The target is a putative TetR-family transcriptional regulator from Actinomycetes, possibly a single domain of it.

Target sequence: METTVEDARIARTRAAVREAVRSLFEEEGPAALTHQRVAQRAEVGRATIYRHWPRQIDLVTEAMTITEQPLLRAGEGPLREWLSRELIRSAADLAQPVARQFLTTVIATADQNPAVAALRDDLLRRISSLLRGAIDRAVAAGETVAERDNDELLAQILGPLIFRVTIQRAPVDRAFADRIVDAALGPAA

Starting binder sequence: MSLSPKELEDALFEALLNGQKMSLEERKAAAEEFSREYGEDDPDLSFIVRNVKRFMSQPGLTRKEWAYGFVYIVLLFRGYAKYKEAS

Structure prediction before any mutation:
């Protein structure tokens, strides 16, 4: 009981900080992400924030995991709806020149630059974990999801997205996003 | 000179943060100065420096575009730092 209560308290604090960094980042940019501003917005003590995010760059990094996840972000709700929403959002983000340049730079140079390869591997690991978590939650919630190799599923979801935005330079609307999801997961029941 | 990856990250962070408030021409000058100061002797770091220069030289960045570019450069640097720690 005490451990469970402590876990819930830690999780609630983390969620409050994540929302504070998200909103400050969107409203004012990375300069606003100071321990003082985040503590004030999150209604959490500064000492608690320093313990988990010792430096301002750690707070910026937290905003990055929320807003910079270029391809998939953590979320809730039915698996197919979450995937369609994330495909549409990711396409809009990747349509921005800086985001597209980042992705194409990683693709083009990772084979010759170990630092870029390390970044690529870390981003891929995080995206893979998010997809697996979303599928596990969907199954636990009673959704029928056919067993699939997670890496192959990622390729079926991200491949069309990346090609659409970076090569074709065209948007991903709801209809196209739904077709990607149907091709990857099979038609909705 | 042997700045730690943390010290280089601090320098990069401050350069990017200051650049948010600069004119385009000030950003270009700041990026060249950063390049001279940190980038010339390490091929792996020179990649990061080239991306800093490219980003800082883009005209007409919105606040949102600036935030995305800031984040992407920091991520590239963290890949470099992780690689150097493993070496």
């Amino acid at each position: 009981m005490e451990t469970t209560v402590e876990d819930a308290r830690i999780a609630r604090t983390r969620a409050a900080v994540r929302e504070a960094v998200r909103s400050l980042f969107e409203e004012e940019g990375p300069a606003a992400l100071t321990h003082q501003r985040v503590a004030q917005r999150a209604e959490v003590g500064r000492a608690t924030i320093y313990r988990h995010w010792p430096r301002q760059i750690d707070l910026v990094t937290e905003a990055m995991t929320i807003t910079e996840q270029p391809l998939l972000r953590a979320g809730e709700g039915p698996l197919r709806e979450w995937l369609s929403r994330e495909l549409i959002r990711s396409a809009a983000d990747l349509a921005q020149p800086v985001a597209r340049q980042f992705l194409t730079t990683v693709i083009a140079t990772a084979d010759q630059n170990p630092a870029v390869a390390a970044l690529r591997d870390d981003l891929l690991r995080r995206i893979s974990s998010l997809l697996r978590g979303a599928i596990d939650r969907a199954v636990a919630a009673g959704e029928t999801v056919a067993e699939r190799d997670n890496d192959e599923l990622l390729a079926q979801i991200l491949g069309p997205l990346i090609f659409r935005v970076t090569i074709q330079r065209a948007p991903v609307d709801r209809a196209f996003a739904d077709r990607i999801v149907d091709a990857a997961l099979g038609p909705a029941a | 000179m042997s700045l730690s990856p943390k010290e280089l990250e601090d320098a990069l962070f401050e350069a990017l943060l200051n650049g948010q408030k600069m004119s385009l021409e000030e950003r270009k000058a700041a990026a060249e100065e950063f390049s001279r100061e940190y980038g010339e002797d390490d091929p792996d770091l020179s990649f990061i420096v080239r991306n800093v220069k490219r980003f800082m030289s883009q005209p007409g960045l919105t606040r949102k575009e600036w935030a995305y570019g800031f984040v992407y450069i920091v991520l590239l640097f963290r890949g470099y730092a992780k690689y150097k720690e493993a070496s």

All structures and effects on binding described here come from computation, and none has been measured.

Problem: Is predicted binding to the target enhanced by the binder mutation Lys6Glu?

Solution: No, it is essentially unaltered. The mutation reverses a charge in the binder's first helix, but neither version settles into a reliable position on the target, so there are no contacts to compare. The starting design remains the baseline, the best design so far and the one on which the next mutant is built.

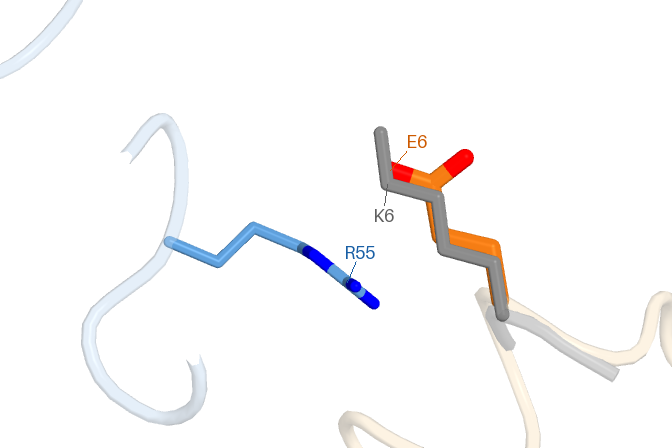
Lys6Glu is shown with target Arg55, with the old side chain in gray, the new one in orange and the target's residues in blue. These views use one predicted model apiece and draw its polar contacts as dashes; the text counts only contacts that most of the models share.

Problem: Estimate whether Glu65Lys + Phe70Trp + Leu75Glu improves, impairs or maintains binding.

Solution: It likely impairs binding, and the baseline stays. In helix 4, a charge is reversed, a ring enlarged and a hydrophobic side chain made acidic. The mutant still has no dependable pose, so contacts cannot show which mutation matters.

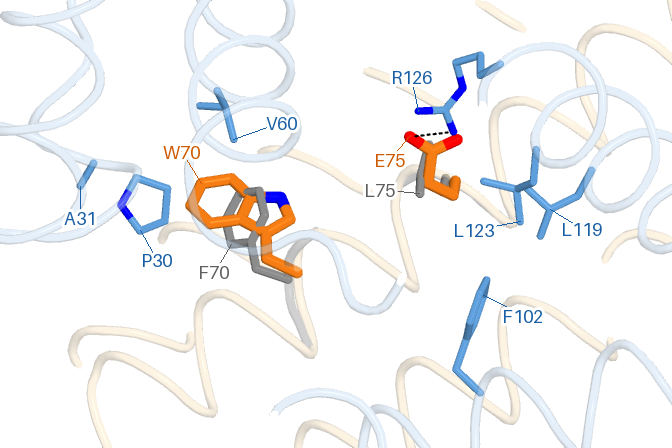
Leu75Glu and Phe70Trp are shown with target Pro30, Val60, Phe102, Leu119 and Leu123.

Problem: Describe how the Gln20Lys + Tyr83Phe mutant binds compared with the baseline.

Solution: It is predicted to bind more weakly and is dropped. Helix 1 gains a positive charge and helix 4 loses a hydroxyl, but with the placement uncertain before and after, the decline goes unexplained.

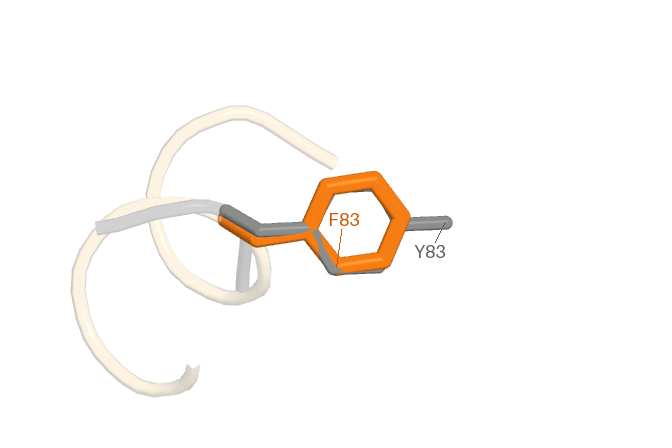
Tyr83Phe is shown with the old binder laid onto the new pose and no target residue near enough to draw.

Problem: True or false: Phe55Met + Phe70His would cost the binder some of its binding.

Solution: True, a loss is predicted, and the baseline stands. A flexible chain replaces a phenyl ring in helix 3, and a smaller, polar ring replaces another in helix 4. Again no trustworthy pose is available to explain the result.

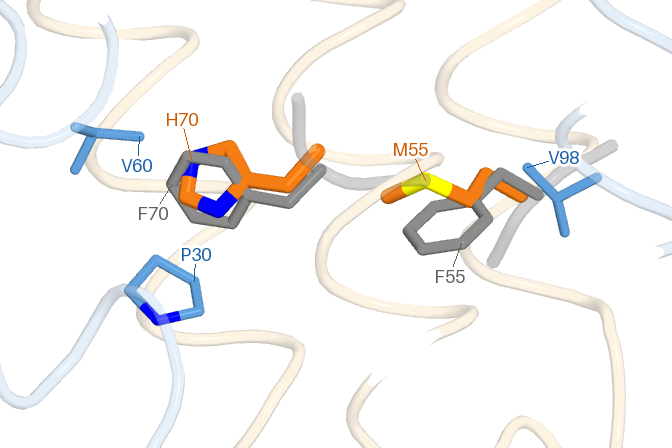
Phe70His and Phe55Met are shown with target Pro30, Val60 and Val98.

Problem: Is binding enhanced by Phe55Trp + Tyr68Arg?

Solution: Yes, predicted binding is enhanced, and this mutant becomes the baseline. A defined pose now appears, in which the binder's Arg68, in helix 4, forms salt bridges with target Glu68 and Asp93. The binder's Trp55 makes no consistent contact. A positive charge between acidic residues plausibly anchors the helix as neutral tyrosine could not, although the two mutations are not tested separately.

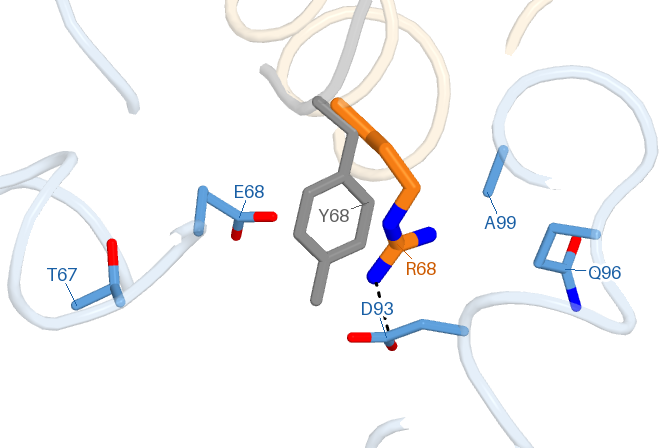
Tyr68Arg is shown with target Glu68, Asp93 and their neighbors.

Problem: Is Glu9Gln + Leu17Ala expected to improve, impair or maintain binding?

Solution: It likely impairs binding and is not kept. In the baseline's helix 1, Glu9 lies against target Ile57, and Leu17 against target Pro30 and Ala31. The mutant has no reliable pose. Alanine may be too short to cover that nonpolar patch, though the lost charge at position 9 could also matter.

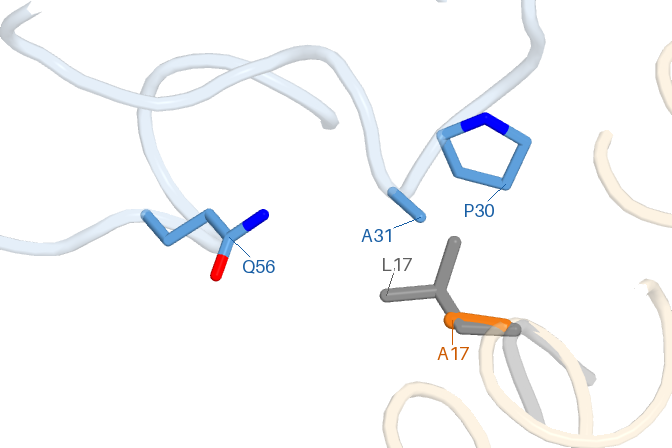
Leu17Ala is shown with target Pro30, Ala31 and Gln56.

Problem: How does the Leu75Met mutant bind compared with the baseline?

Solution: It is modelled to bind more tightly and becomes the baseline. The binder's Leu75, in helix 4, touches only target Pro70, whereas methionine also reaches target Leu119 and Leu123. Its longer, flexible chain seems to suit this hydrophobic patch. The binder's Lys6 also no longer sits near the like-charged target Arg55.

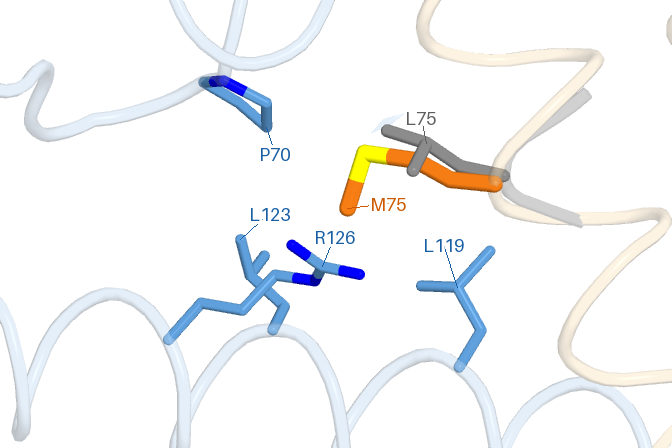
Leu75Met is shown with target Pro70, Leu119, Leu123 and Arg126.

Problem: True or false: Tyr72Phe would give up some binding.

Solution: True, predicted binding falls, so tyrosine stays. In helix 4, the binder's Tyr72 rests against target Pro70, Val98, Ala99 and Phe102, and phenylalanine keeps only Phe102. Despite some new packing elsewhere, the binder's Arg68 loses its bridge to target Glu68 and its Met75 leaves target Pro70. The hydroxyl may help seat the ring, and the helix with it.

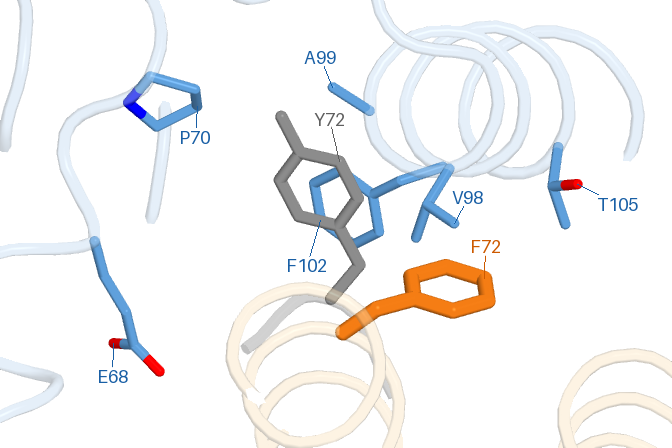
Tyr72Phe is shown with target Pro70, Val98, Ala99, Phe102 and nearby residues.

Problem: Does Ser2Lys + Leu17Ile + Trp55Phe enhance binding?

Solution: Yes, the prediction improves, and all three mutations carry forward. The binder's Leu17 touches target Pro30, while the branched Ile17 adds target Val60. Nearby, the binder's Gln20 gains a hydrogen bond to the backbone of target Glu28. Binder positions 2 and 55 make no lasting contact before or after. A closer fit of helix 1 may outweigh the loss of contacts with target Glu68 and Pro70, but no single mutation can be credited.

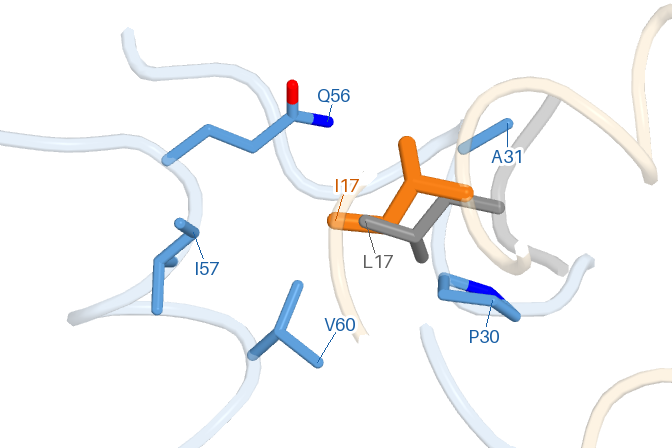
Leu17Ile is shown with target Pro30, Ala31, Val60 and their neighbors.

Problem: Estimate whether Asp44Met + Lys64His + Glu65Phe improves, impairs or maintains binding.

Solution: It likely impairs binding severely and is discarded. The binder's Asp44, in helix 3, only grazes target Asn113, Pro114 and Ala115. In helix 4, its Lys64 brushes target Glu26 and Glu27, and its Glu65 has no regular partner. Such light contacts do not explain why the mutant loses its defined pose, though removing three charged side chains may disturb the binder's surface.

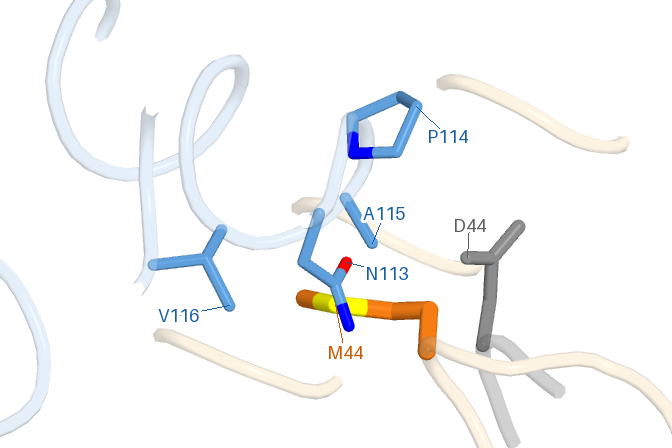
Asp44Met is shown with target Asn113, Pro114, Ala115 and Val116, with the mutant laid onto the earlier design's pose.

Problem: Describe how the Gly69Tyr + Phe70Leu mutant binds relative to the baseline.

Solution: It is predicted to bind far more weakly and is set aside. In helix 4, the binder's Gly69 just reaches target Val98, and its Phe70 nestles among target Phe25, Pro30, Val60 and Met64. The mutant has no dependable pose. Tyrosine may crowd the space that glycine leaves, leucine may underfill the pocket, or both.

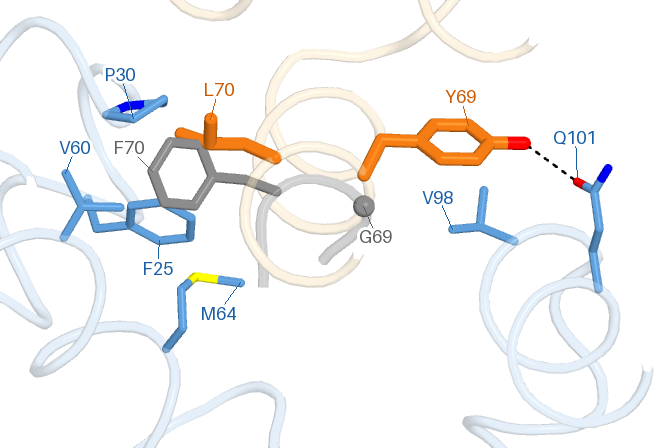
Phe70Leu and Gly69Tyr are shown with target Phe25, Pro30, Val60, Met64, Val98 and Gln101.

Problem: True or false: Asp10Glu + Gln58Arg + Leu76Phe would cost the binder some binding.

Solution: False; it is predicted to gain binding and becomes the baseline. In helix 1, Glu10 keeps the aspartate's salt bridge with target Arg55 and its packing against target Ile57. In a binder loop, Arg58 keeps the hydrogen bond to target Gln101 and adds contact with target Pro97. In helix 4, Leu76 touches target Phe102 and Leu119, while Phe76 also reaches target Thr105, Val106 and Val116. Fuller packing of that pocket is a plausible contributor, though it is not isolated.

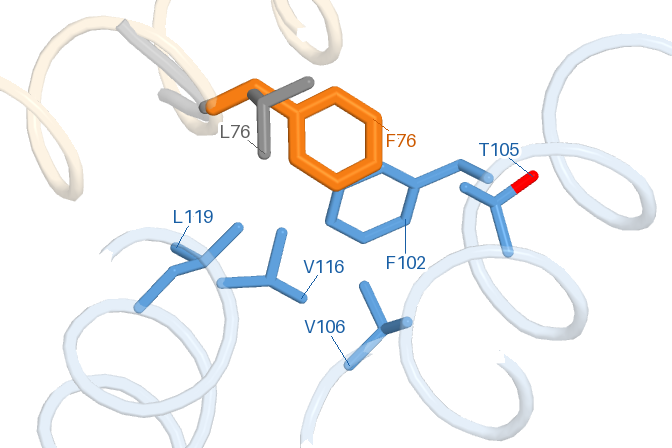
Leu76Phe is shown with target Phe102, Thr105, Val106, Val116 and Leu119.

Problem: Is binding enhanced by Phe55Tyr + Arg63Lys?

Solution: No, predicted binding is essentially unaltered, and the baseline stays. The binder's Phe55 touches target Val98 in this baseline, but tyrosine does not. In helix 4, Lys63 still lies against target Glu28 but lacks the arginine's salt bridge. New packing of the binder's Trp66 against target Pro30 may offset these losses.

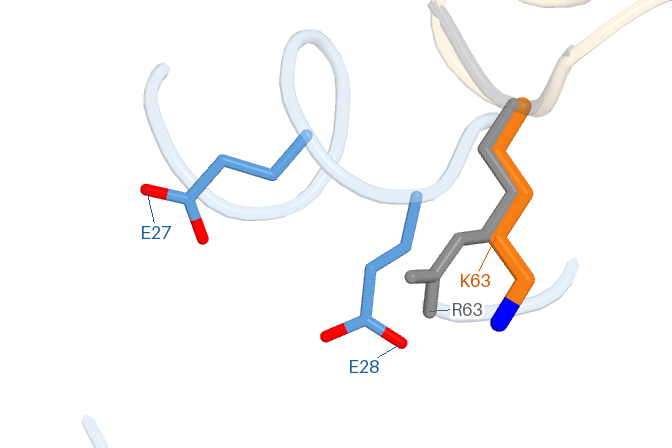
Arg63Lys is shown with target Glu27 and Glu28.

Problem: Would Ile17Leu + Arg58Gln + Met75Leu improve, impair or maintain binding?

Solution: It likely impairs binding greatly and is not adopted. All three mutations restore starting residues. Binder position 17 trades target Val60 for Pro30 and Ala31, and position 58 loses target Pro97. Position 75 gains target Met64 but gives up Phe102, Leu119 and Leu123. The binder's Phe13 also leaves target Thr61 and Met64. Its Arg68 regains the bridge to target Glu68, which apparently cannot make up for the lost hydrophobic packing.

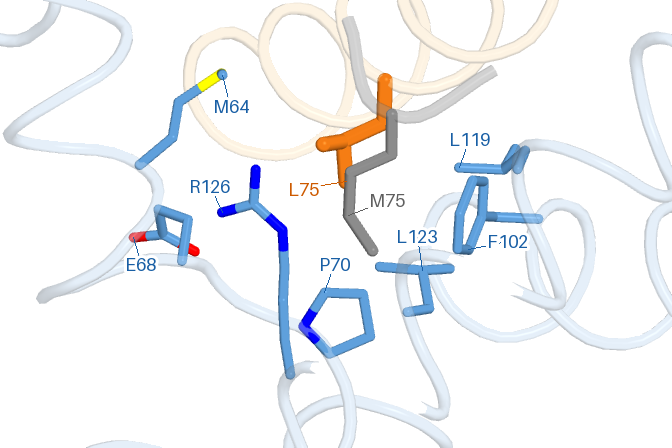
Met75Leu is shown with target Met64, Pro70, Phe102, Leu119, Leu123 and nearby residues.

Problem: How does the Tyr83Ala mutant bind compared with the baseline?

Solution: It is predicted to bind more tightly and takes over as the baseline. Late in helix 4, the binder's Tyr83 touches target Pro114 and Ala115, and alanine keeps only Pro114. The binder's Met75 also loses target Leu123, so the contacts do not explain the gain. A small residue that favors helices may simply sit more easily at this edge.

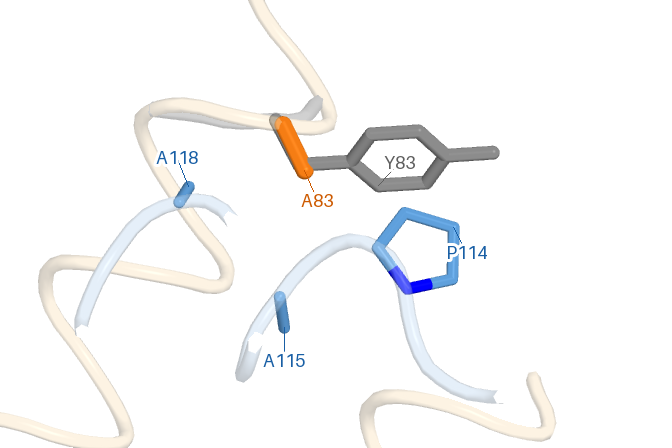
Tyr83Ala is shown with target Pro114, Ala115 and Ala118.

Problem: True or false: Arg63Lys on its own would cost the binder some binding.

Solution: True, a loss is predicted, so arginine stays. The binder's Arg63 packs against target Glu28 and forms a salt bridge with it, while lysine holds neither contact. Binder contacts from Arg54 to target Gln101, Phe55 to target Val98 and Tyr72 to target Asp93 also go. Lysine misses the bridge in both mutants that carry it, suggesting that arginine's reach and broad charged tip fit better. The earlier neutral result shows that the cost depends on the rest of the binder.

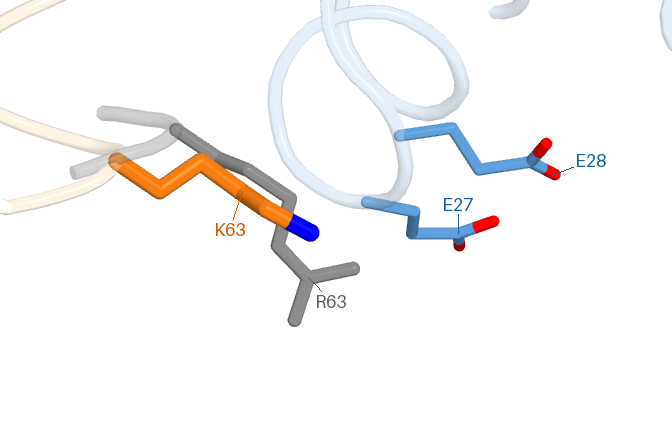
Arg63Lys is shown with target Glu27 and Glu28.

Problem: Is binding enhanced by Phe70Val?

Solution: No, predicted binding is sharply diminished, and phenylalanine stays. Valine keeps none of the ring's contacts with target Phe25, Pro30, Val60 and Met64. Helix 1 seems to shift as well, with Ile17 leaving target Val60 and Gln20 losing its bond to target Glu28, and new salt bridges elsewhere do not compensate. The pocket appears to need a phenyl ring's size and shape, consistent with the declines in mutants carrying tryptophan, histidine or leucine here alongside other mutations.

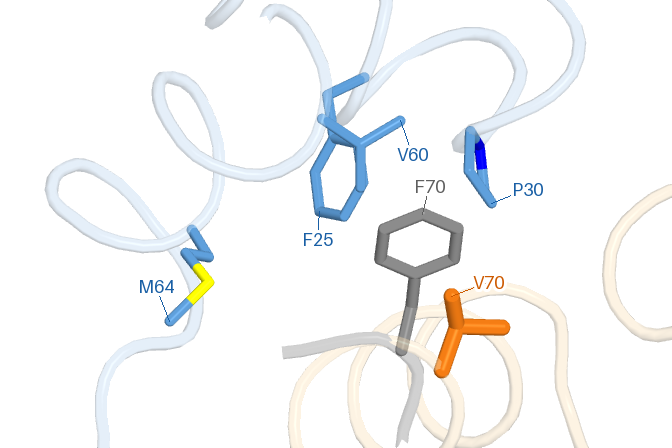
Phe70Val is shown with target Phe25, Pro30, Val60 and Met64.

Problem: Estimate whether Trp66Tyr + Ile73Met improves, impairs or maintains binding.

Solution: It likely improves binding, and both helix 4 mutations are kept. The binder's Trp66 only skims target Pro30, whereas tyrosine packs against it, as aromatic rings often do with proline. Binder position 73 has no steady partner on the target either way, though it could act through the binder's own packing. The gain comes despite a lost hydrogen bond from the binder's Tyr72 to target Asp93, and cannot be assigned to either mutation alone.

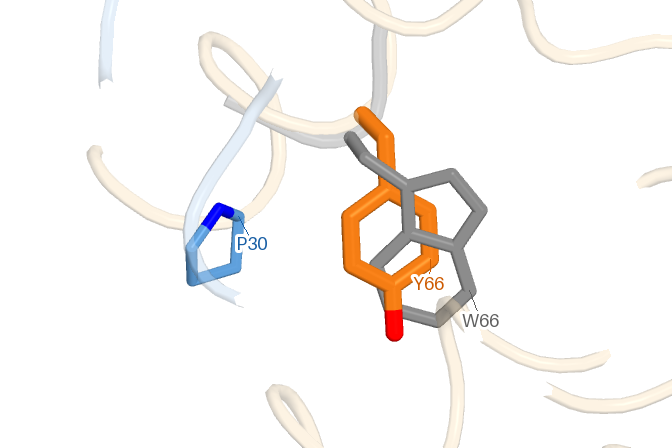
Trp66Tyr is shown with target Pro30.

This last mutant is the best design overall, with a confidently modelled interface and far better predicted binding than the start. It carries Ser2Lys + Asp10Glu + Leu17Ile + Gln58Arg + Trp66Tyr + Tyr68Arg + Ile73Met + Leu75Met + Leu76Phe + Tyr83Ala.

Final binder sequence: MKLSPKELEEALFEALINGQKMSLEERKAAAEEFSREYGEDDPDLSFIVRNVKRFMSRPGLTRKEYARGFVYMVMFFRGYAKAKEAS

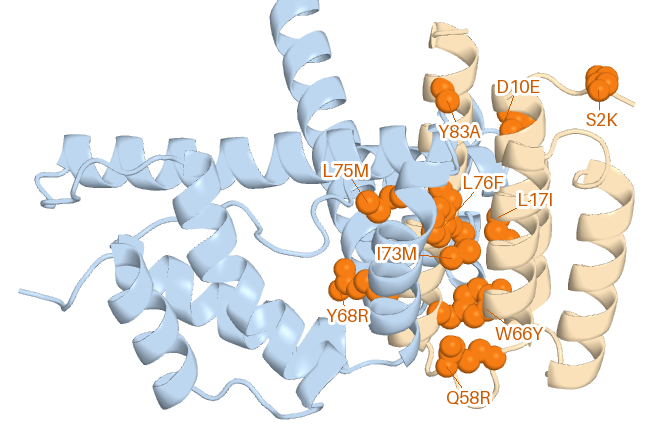
The whole final complex is shown with the target in pale blue, the binder in pale orange and the side chains that differ from the start as orange spheres.

Against this target, the predictions favor a binder whose helix 4 fills two hydrophobic regions. The first, around target Phe25, Pro30, Val60 and Met64, takes the binder's Phe70, supported by Tyr66 and, from helix 1, Phe13 and Ile17. The second, around target Pro70, Phe102, Val116 and Leu119, takes the binder's Tyr72 with its hydroxyl, a long, flexible Met75 and an aromatic Phe76.

Around these regions, the favored design pairs binder Glu10 with target Arg55, binder Arg63 with target Glu28 and binder Arg68 with target Asp93. The binder's Gln20 and Arg58 hydrogen-bond to the target's backbone and to target Gln101, respectively, and a small residue suits binder position 83.

The predictions argue against shrinking the binder's Phe70, removing the hydroxyl of its Tyr72 or replacing its Arg63 with lysine. Less directly, they also discourage shortening position 17 or 75, putting bulk at position 69, and trading hydrophobic packing for an extra salt bridge.